# Mutating a nanobody against a Spiroplasma DUF3781 protein

The surface that this nanobody covers on its target, a DUF3781 domain-containing protein from an unclassified Spiroplasma, combines one face of a helix with a short strand and its adjoining loops. It offers tyrosine rings, leucine side chains and acidic groups. All structures and binding effects described here were computed, and none was measured.

Target sequence: MSFYQKNEYNLSTHSYYRIKQRLNLNVSDLELRGKVNEIISRSTYSWETKKDLYIQSNINEIYFVIDKASKLIVTATKISYSKQLEILENEK

Starting nanobody: QVQLVESGGGLVQVGGSLRLSCVVSGSVSNINNMGWYRQAPGKRREMVADINFVGRTLYAGSVKGRFTISRDNAKKTSYLQMNNVKPEDTGVYYCRLISGRVYWGQGTQVTVSS

Co-folded model of the target and the binder:
Amino acid sequence: MSFYQKNEYNLSTHSYYRIKQRLNLNVSDLELRGKVNEIISRSTYSWETKKDLYIQSNINEIYFVIDKASKLIVTATKISYSKQLEILENEK
Amino acid sequence: QVQLVESGGGLVQVGGSLRLSCVVSGSVSNINNMGWYRQAPGKRREMVADINFVGRTLYAGSVKGRFTISRDNAKKTSYLQMNNVKPEDTGVYYCRLISGRVYWGQGTQVTVSS
């Protein structure tokens, strides 16, 4: 369990529907934050850049993308292994 | 100061085997990814294999089933086991480390001969 998995994260106002849709979560908007943080607490893999934290949801290779400064989940998206390497190798 | 030192390169016959090692020295924390790249004369450097800190691997299609990447976290070392080598495997092999930033080794020559 990483240090990041013990934090609780808020969702950005623009990401609610995208997160529910991409993770196929059948929960109310009221329950969504709690469900997402439960998934994060069980994550088996994460990585980061200077600005963002990427936490694998373990659902369809989808990662929560978290802005480190605000601690907001800004989106959830599929990131392949090769795409991850692209992001990490090009960051400076 | 971080240094990556490759070893194990050399001459190998077609169909043979070779094991490359990459030892990381110096102060690094949280080694996320260790990988191997290669470059043949006149060609762009290409990814060969990568392994992350939880043991998940990625291989180039051209080496899948023939090459195996592994890592020993206690020794800060990655290994590339090259089996059933082909002439197209000839090139300079570079170790690459991701730990907050990208680090490269100096390279080791692998030459596959008949």

Numbering is sequential along each chain and follows no antibody scheme. Every mutation was in the nanobody, and each step began from the running best, initially the starting design.

## Step 1: Phe53Asn + Val54Gly + Arg96Lys

Phe53 and Val54 in CDR2 rested against target Tyr45, while Arg96 in CDR3 formed a salt bridge with target Glu89.

Predicted affinity was higher, and this variant became the running best. Asn53 both touched and hydrogen-bonded to Tyr45, Gly54 hardly reached it, and Lys96 kept the salt bridge. Nanobody Asn52 lost its packing against Tyr45, but Asn32, Asn33 and Ile51 gained contacts with the target helix. A less bulky CDR2 may have seated better, although no single mutation could be credited.

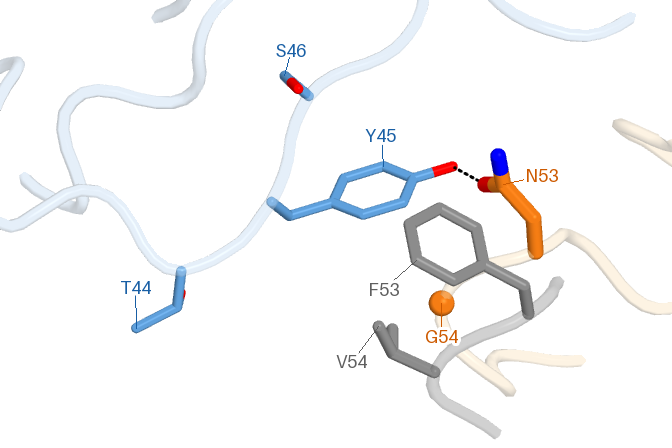
Phe53Asn + Val54Gly beside target Tyr45 and Ser46, with old side chains gray, new ones orange and target residues blue. Each close-up shows one of several predicted models, with close polar atoms joined by dashes; a bond that most other predictions lack is treated as absent in the text.

## Step 2: Asn30Gln + Asn32Thr + Ile98Asn

In CDR1, Asn30 grazed target Glu48 and Asn32 lay against target Leu88, which Ile98 of CDR3 also touched.

The combination was predicted to diminish binding sharply and was dropped. No reliable pose emerged. Trading isoleucine for a polar amide may have removed useful cover from Leu88.

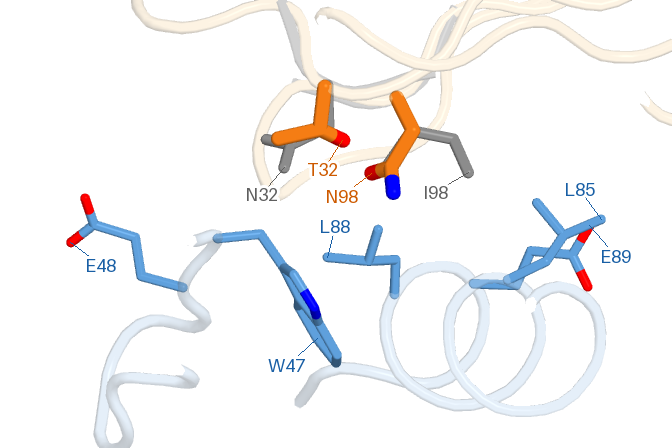
Asn32Thr + Ile98Asn near target Glu48, Leu88 and Glu89.

## Step 3: Ser29Trp

Ser29 in CDR1 had no persistent contact with the target.

Predicted affinity fell steeply, so serine stayed. The complex could not be modelled with confidence, and the contacts offered no explanation.

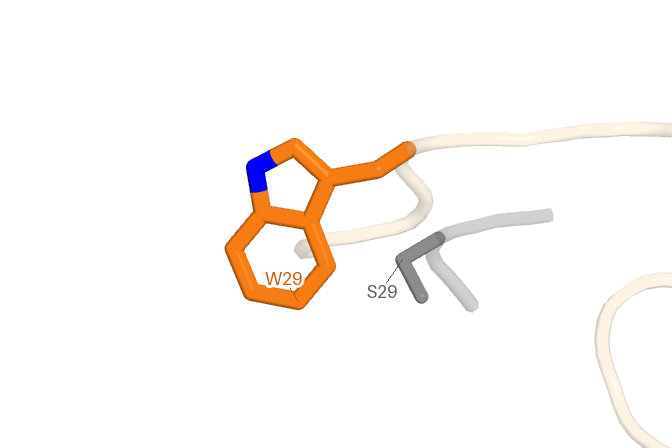
Ser29Trp, with no target residue near enough to draw.

## Step 4: Ile31Leu

Ile31, also in CDR1, likewise lacked a steady target partner.

This small change gave much lower predicted affinity and was discarded. The binding pose became uncertain. Moving the side-chain branch might have altered the loop's shape, but no contact showed this.

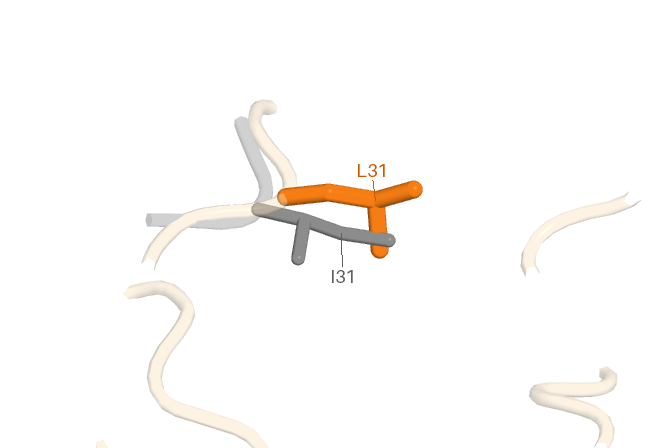
Ile31Leu, with no target residue within drawing range.

## Step 5: Ser29Trp + Arg56Gln

Tryptophan again replaced the noncontacting Ser29. Arg56 in CDR2 formed a salt bridge with target Glu61, leaned on target Tyr81 and hydrogen-bonded to that tyrosine through its backbone.

The pair was predicted to boost binding and was carried forward. Trp29 spread across target Glu48, Thr49 and Lys50, and nanobody Asn32 gained a hydrogen bond to the Glu48 backbone. Gln56 gave up the salt bridge but preserved the Tyr81 contacts. Given step 3, the tryptophan apparently needed the change at position 56 to settle on the target.

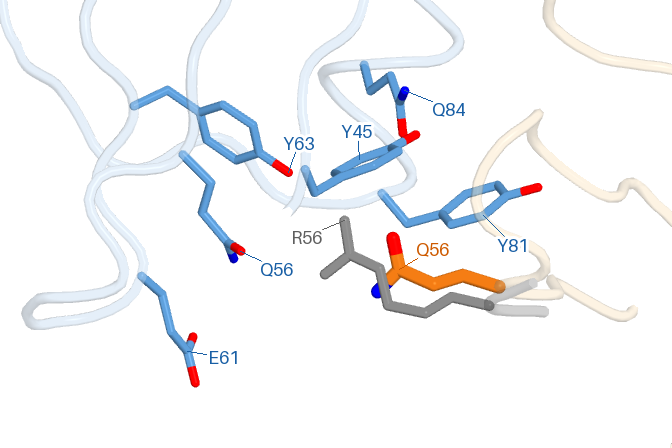
Arg56Gln near target Tyr45, Glu61 and Tyr81.

## Step 6: Leu58Met

Leu58 in CDR2 sat against the ring of target Tyr81.

Methionine raised predicted affinity and entered the running best. It touched the same ring, while nanobody Asn53 regained packing against target Tyr45. The flexible, unbranched side chain probably adapted more closely to the aromatic surface.

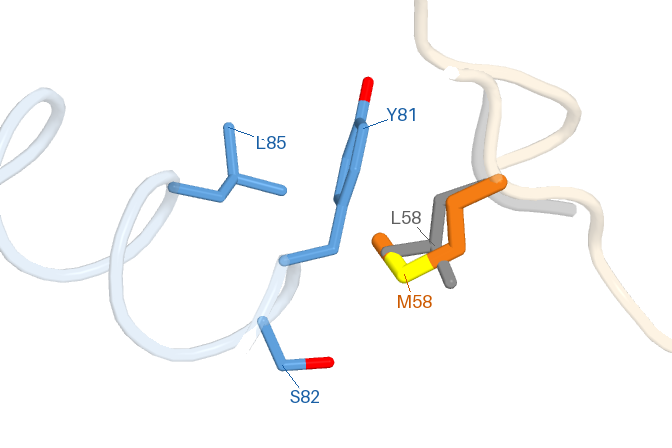
Leu58Met beside target Tyr81, Ser82 and Leu85.

## Step 7: Asn52Leu + Met58Ile

Asn52 hydrogen-bonded to target Tyr45 and Gln84 and, through its backbone, to Tyr81. Both it and Met58 nestled against Tyr81.

Predicted affinity was far lower, and neither mutation was kept. No dependable pose was found. Leucine cannot make the amide's hydrogen bonds, a plausible cause, though the branched isoleucine may also have fitted poorly.

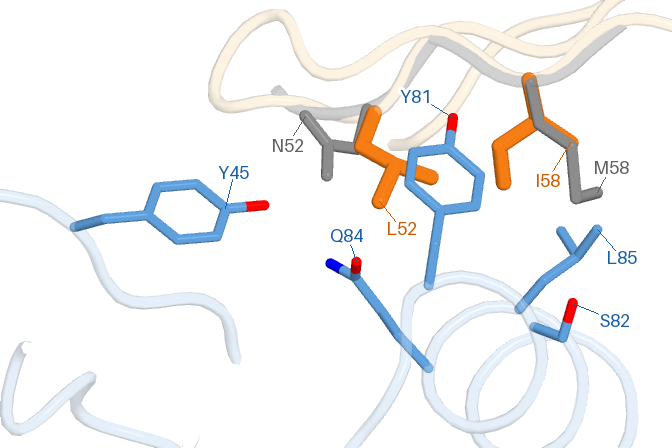
Asn52Leu + Met58Ile among target Tyr45, Tyr81 and Gln84.

## Step 8: Asn30His + Arg101Ser

Asn30 only brushed target Glu48, and Arg101 in CDR3 made no lasting target contact.

Predicted affinity was essentially unchanged, leaving the running best in place. His30 lay more fully against Glu48, Ser101 found no partner, and nanobody Asn53 lost its packing with target Tyr45. The gain and loss may have cancelled.

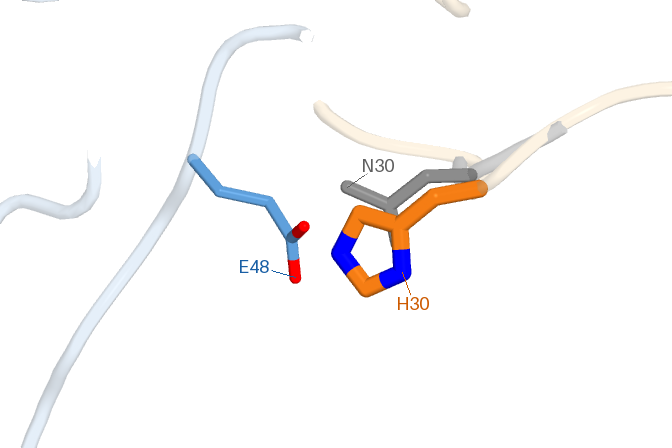
Asn30His next to target Glu48.

## Step 9: Gln56Arg

Gln56 contacted target Tyr81 by packing and a backbone hydrogen bond. This mutation restored the original arginine.

The reversal was predicted to diminish binding greatly, and glutamine was retained. The nanobody adopted a different pose, with Arg56 against target Tyr45. Together with steps 3 and 5, this suggested that the longer, charged side chain suited the pose poorly once Trp29 was present.

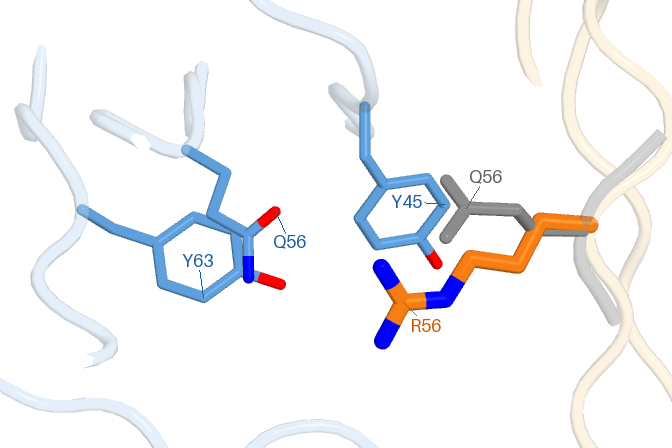
Gln56Arg near the target's Tyr45, Gln56 and Tyr63.

## Step 10: Asn30His + Ile31Leu

Two earlier mutations were combined, at Asn30, which skimmed target Glu48, and at Ile31, which had no regular target contact.

Predicted affinity rose, making this the running best. His30 rested on Glu48, while Leu31 still had no steady partner. Neither mutation had helped in its earlier setting, so their effects appeared to depend on context. Leucine may have helped position the loop, but the contacts left its role unexplained.

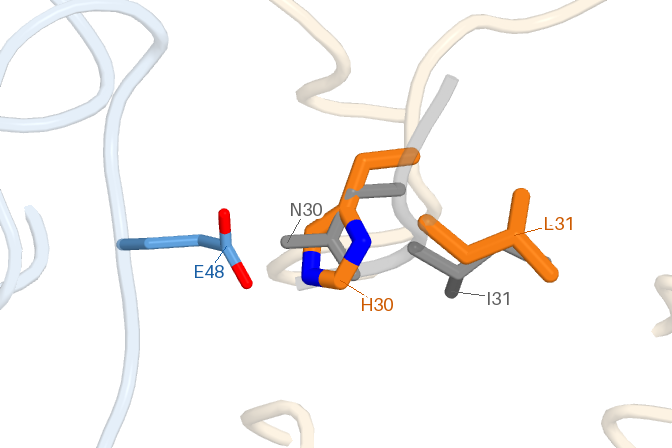
Asn30His + Ile31Leu beside target Glu48.

## Step 11: His30Tyr + Asn32Val + Ile98Met

His30 touched target Glu48, and Asn32 bonded to that residue's backbone while contacting target Leu88. Ile98 covered Leu88 and Glu89.

Much lower predicted affinity ruled this variant out. Tyr30 and Val32 preserved the packing, and Met98 even reached target Leu85, but the hydrogen bond to Glu48 vanished, as did nanobody Asp50's contact with Leu85. Added nonpolar surface seemingly could not replace a well-placed polar bond.

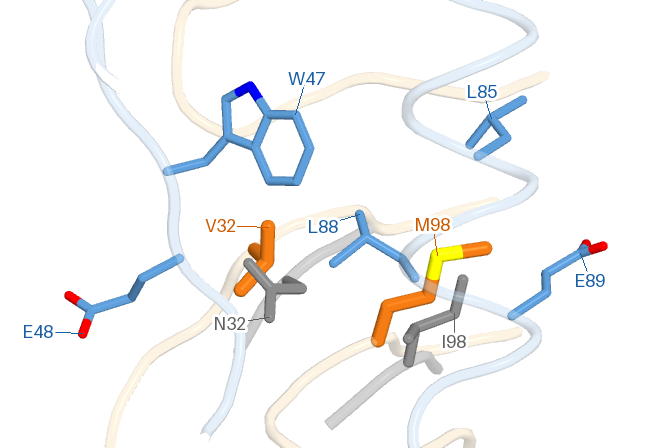
Asn32Val + Ile98Met near target Glu48, Leu85 and Leu88.

## Step 12: Asn32Pro

This step changed only Asn32, the link between the target's Glu48 backbone and Leu88.

Proline was predicted to diminish binding severely and was not adopted. The pose was left unresolved. Like threonine and valine before it, proline lacks asparagine's amide, and its ring may also have strained CDR1.

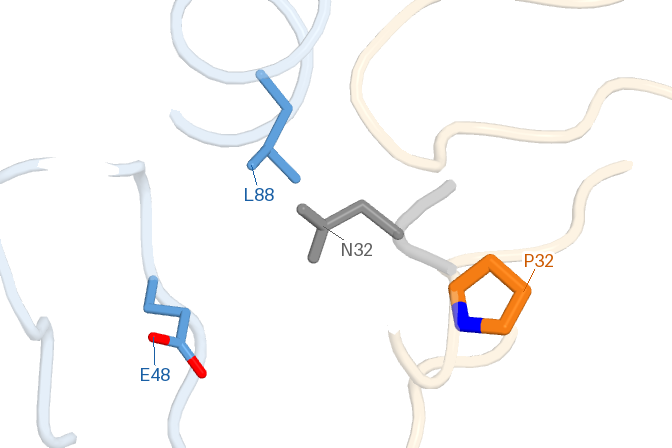
Asn32Pro with target Glu48 and Leu88.

## Step 13: Asp50Glu + Gly100Ala

Asp50 in CDR2 hydrogen-bonded to target Tyr81 through both side chain and backbone, and touched Tyr81 and Leu85. Gly100 in CDR3 lay at the fringe of target Lys50 and Glu91.

Predicted affinity dropped markedly, and the pair was set aside. No convincing pose remained. Glutamate keeps the charge but may overshoot the tyrosine, and alanine may have restricted the CDR3 backbone.

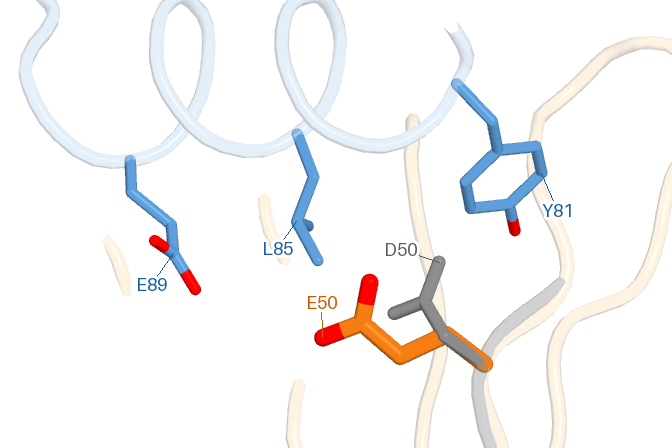
Asp50Glu near target Tyr81, Leu85 and Glu89.

## Step 14: Ile51Asn + Gly54Leu

The backbone of Ile51 in CDR2 bonded to target Tyr81, and Gly54 scarcely met target Tyr45.

These mutations gave far lower predicted affinity and were abandoned. Asn51 kept the backbone bond and Leu54 pressed against Tyr45, but the pose shifted. Nanobody Trp29 left target residues 48 to 50 for Ser2, Thr44 and Tyr45. Bulk at position 54 may have displaced the nanobody, or a polar residue at 51 may have unsettled CDR2.

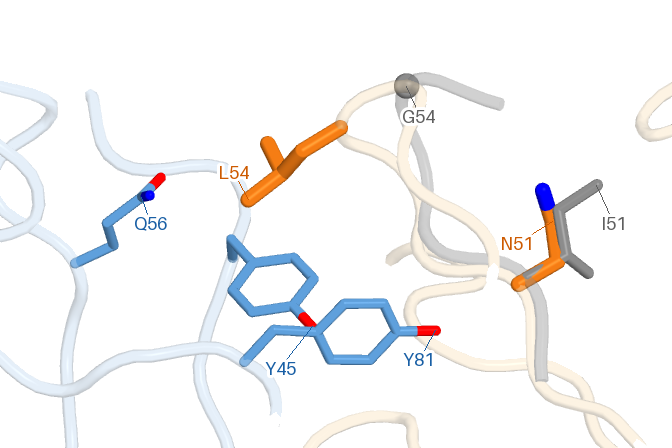
Ile51Asn + Gly54Leu near target Tyr45 and Tyr81.

## Step 15: Thr57Asp + Ile98Asn

Thr57 in CDR2 made glancing contact with target Tyr81, while Ile98 lay over target Leu88 and Glu89.

A large loss of binding was predicted, so the running best stood. In a shifted pose, Asp57 grazed target Thr44 and Tyr45, Asn98 bonded to the target's Glu48 backbone, and nanobody Trp29 lost its patch. The new bond probably did not make up for the nonpolar contacts surrendered.

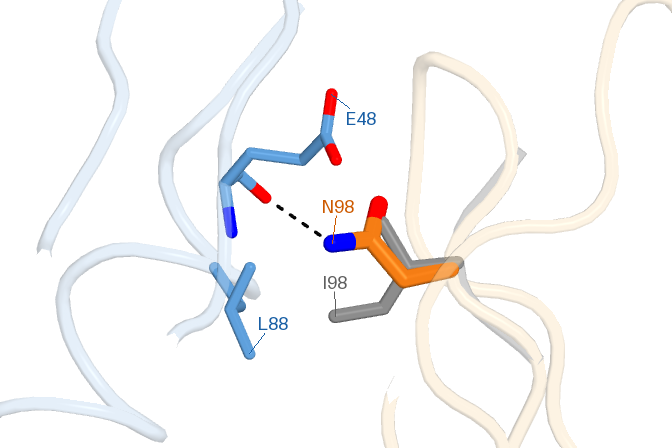
Ile98Asn with target Glu48 and Leu88.

## Step 16: Trp29Tyr + Asp50Tyr + Asn52Ser

Trp29 covered target Glu48, Thr49 and Lys50. Nanobody Asp50 and Asn52 shared the hydrogen-bond network around target Tyr81.

Predicted affinity was much lower, and the variant was rejected. It yielded no trustworthy pose. Enlarging one network member while shortening the other likely broke the geometry, and the smaller ring at 29 could have contributed.

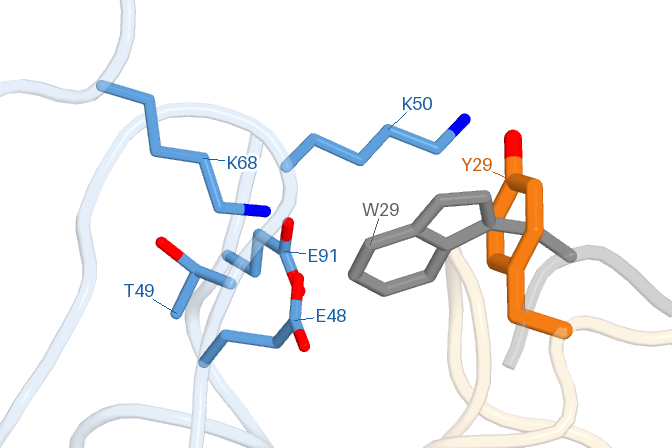
Trp29Tyr beside target Glu48, Thr49 and Lys50.

## Step 17: Asp50Gln + Ile51Thr + Val102Gln

Asp50 and the Ile51 backbone both bonded to target Tyr81, and Val102 in CDR3 touched target Glu89.

The trio was predicted to diminish binding strongly and went no further. Its placement on the target was uncertain. Glutamine was another longer replacement for Asp50, consistent with limited room there, though the other mutations prevented a firm assignment.

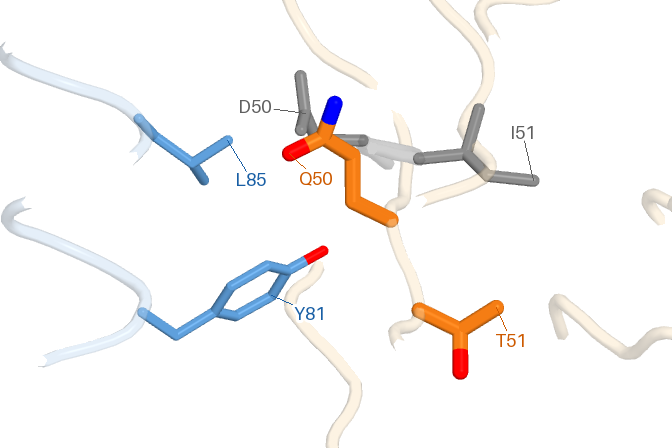
Asp50Gln + Ile51Thr near target Tyr81 and Leu85.

## Step 18: Asn33Asp + Ile98Arg + Val102Tyr

Along the target helix, Asn33 of CDR1 met Leu85, Ile98 met Leu88 and Glu89, and Val102 met Glu89.

Predicted affinity plunged, and all three original residues stayed. No pose could be assigned confidently. Placing charges against leucines may have carried a desolvation cost, and tyrosine may have crowded the site.

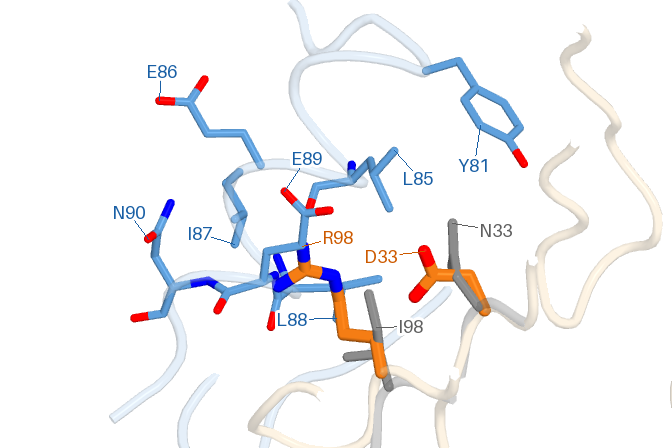
Asn33Asp + Ile98Arg along target Leu85, Leu88 and Glu89.

## Step 19: Asp50Tyr + Asn52Phe

Aromatic rings replaced Asp50 and Asn52, which together hydrogen-bonded to target Tyr45, Tyr81 and Gln84.

Predicted affinity was far lower, and the running best was unchanged. Tyr50 touched target Leu85 and Phe52 met Tyr81, Gln84 and Leu85, but the hydrogen bonds at both positions disappeared. Nanobody Tyr37 gained a bond to target Glu89 and Met58 reached Leu85, while His30 and Asn32 lost their target contacts. The rings probably pushed CDR1 away while dismantling the polar network.

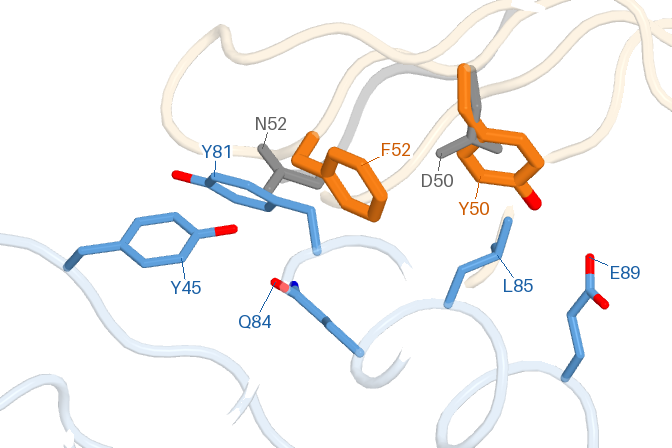
Asp50Tyr + Asn52Phe among target Tyr45, Tyr81, Gln84 and Leu85.

## The resulting design

The best design overall came from step 10 and carried Ser29Trp + Asn30His + Ile31Leu + Phe53Asn + Val54Gly + Arg56Gln + Leu58Met + Arg96Lys. Its predicted affinity was far higher than that of the start, and its interface was modelled with confidence.

Final nanobody: QVQLVESGGGLVQVGGSLRLSCVVSGSVWHLNNMGWYRQAPGKRREMVADINNGGQTMYAGSVKGRFTISRDNAKKTSYLQMNNVKPEDTGVYYCKLISGRVYWGQGTQVTVSS

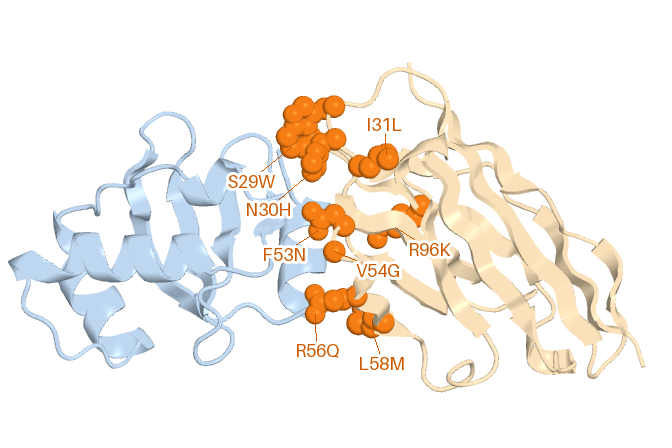
The final complex, with the target pale blue, the nanobody pale orange and side chains that differ from the start as orange spheres.

## What this target wants

Around target Tyr81, Tyr45 and Gln84, the predictions favored compact hydrogen-bonding side chains in CDR2: Asp50, Asn52 and Asn53, beside a small Gly54. Flexible Met58 and neutral Gln56 suited the Tyr81 ring.

Along the rest of the target helix, they favored nanobody Asn33 against Leu85, nonpolar Ile98 over Leu88, and Lys96 and Val102 at Glu89. At target residues 48 to 50, they favored the rings of nanobody Trp29 and His30, accompanied by Leu31, with Asn32 bonding to the Glu48 backbone.

The predictions argued against replacing nanobody Asn32 or pairing Trp29 with Arg56. They also disfavored larger residues at 50, loss of the amide at 52, bulk at 54 and polar or charged residues at 98, although these were tested only alongside other mutations. Extra packing was a poor trade in the models when it cost established hydrogen bonds or moved the pose.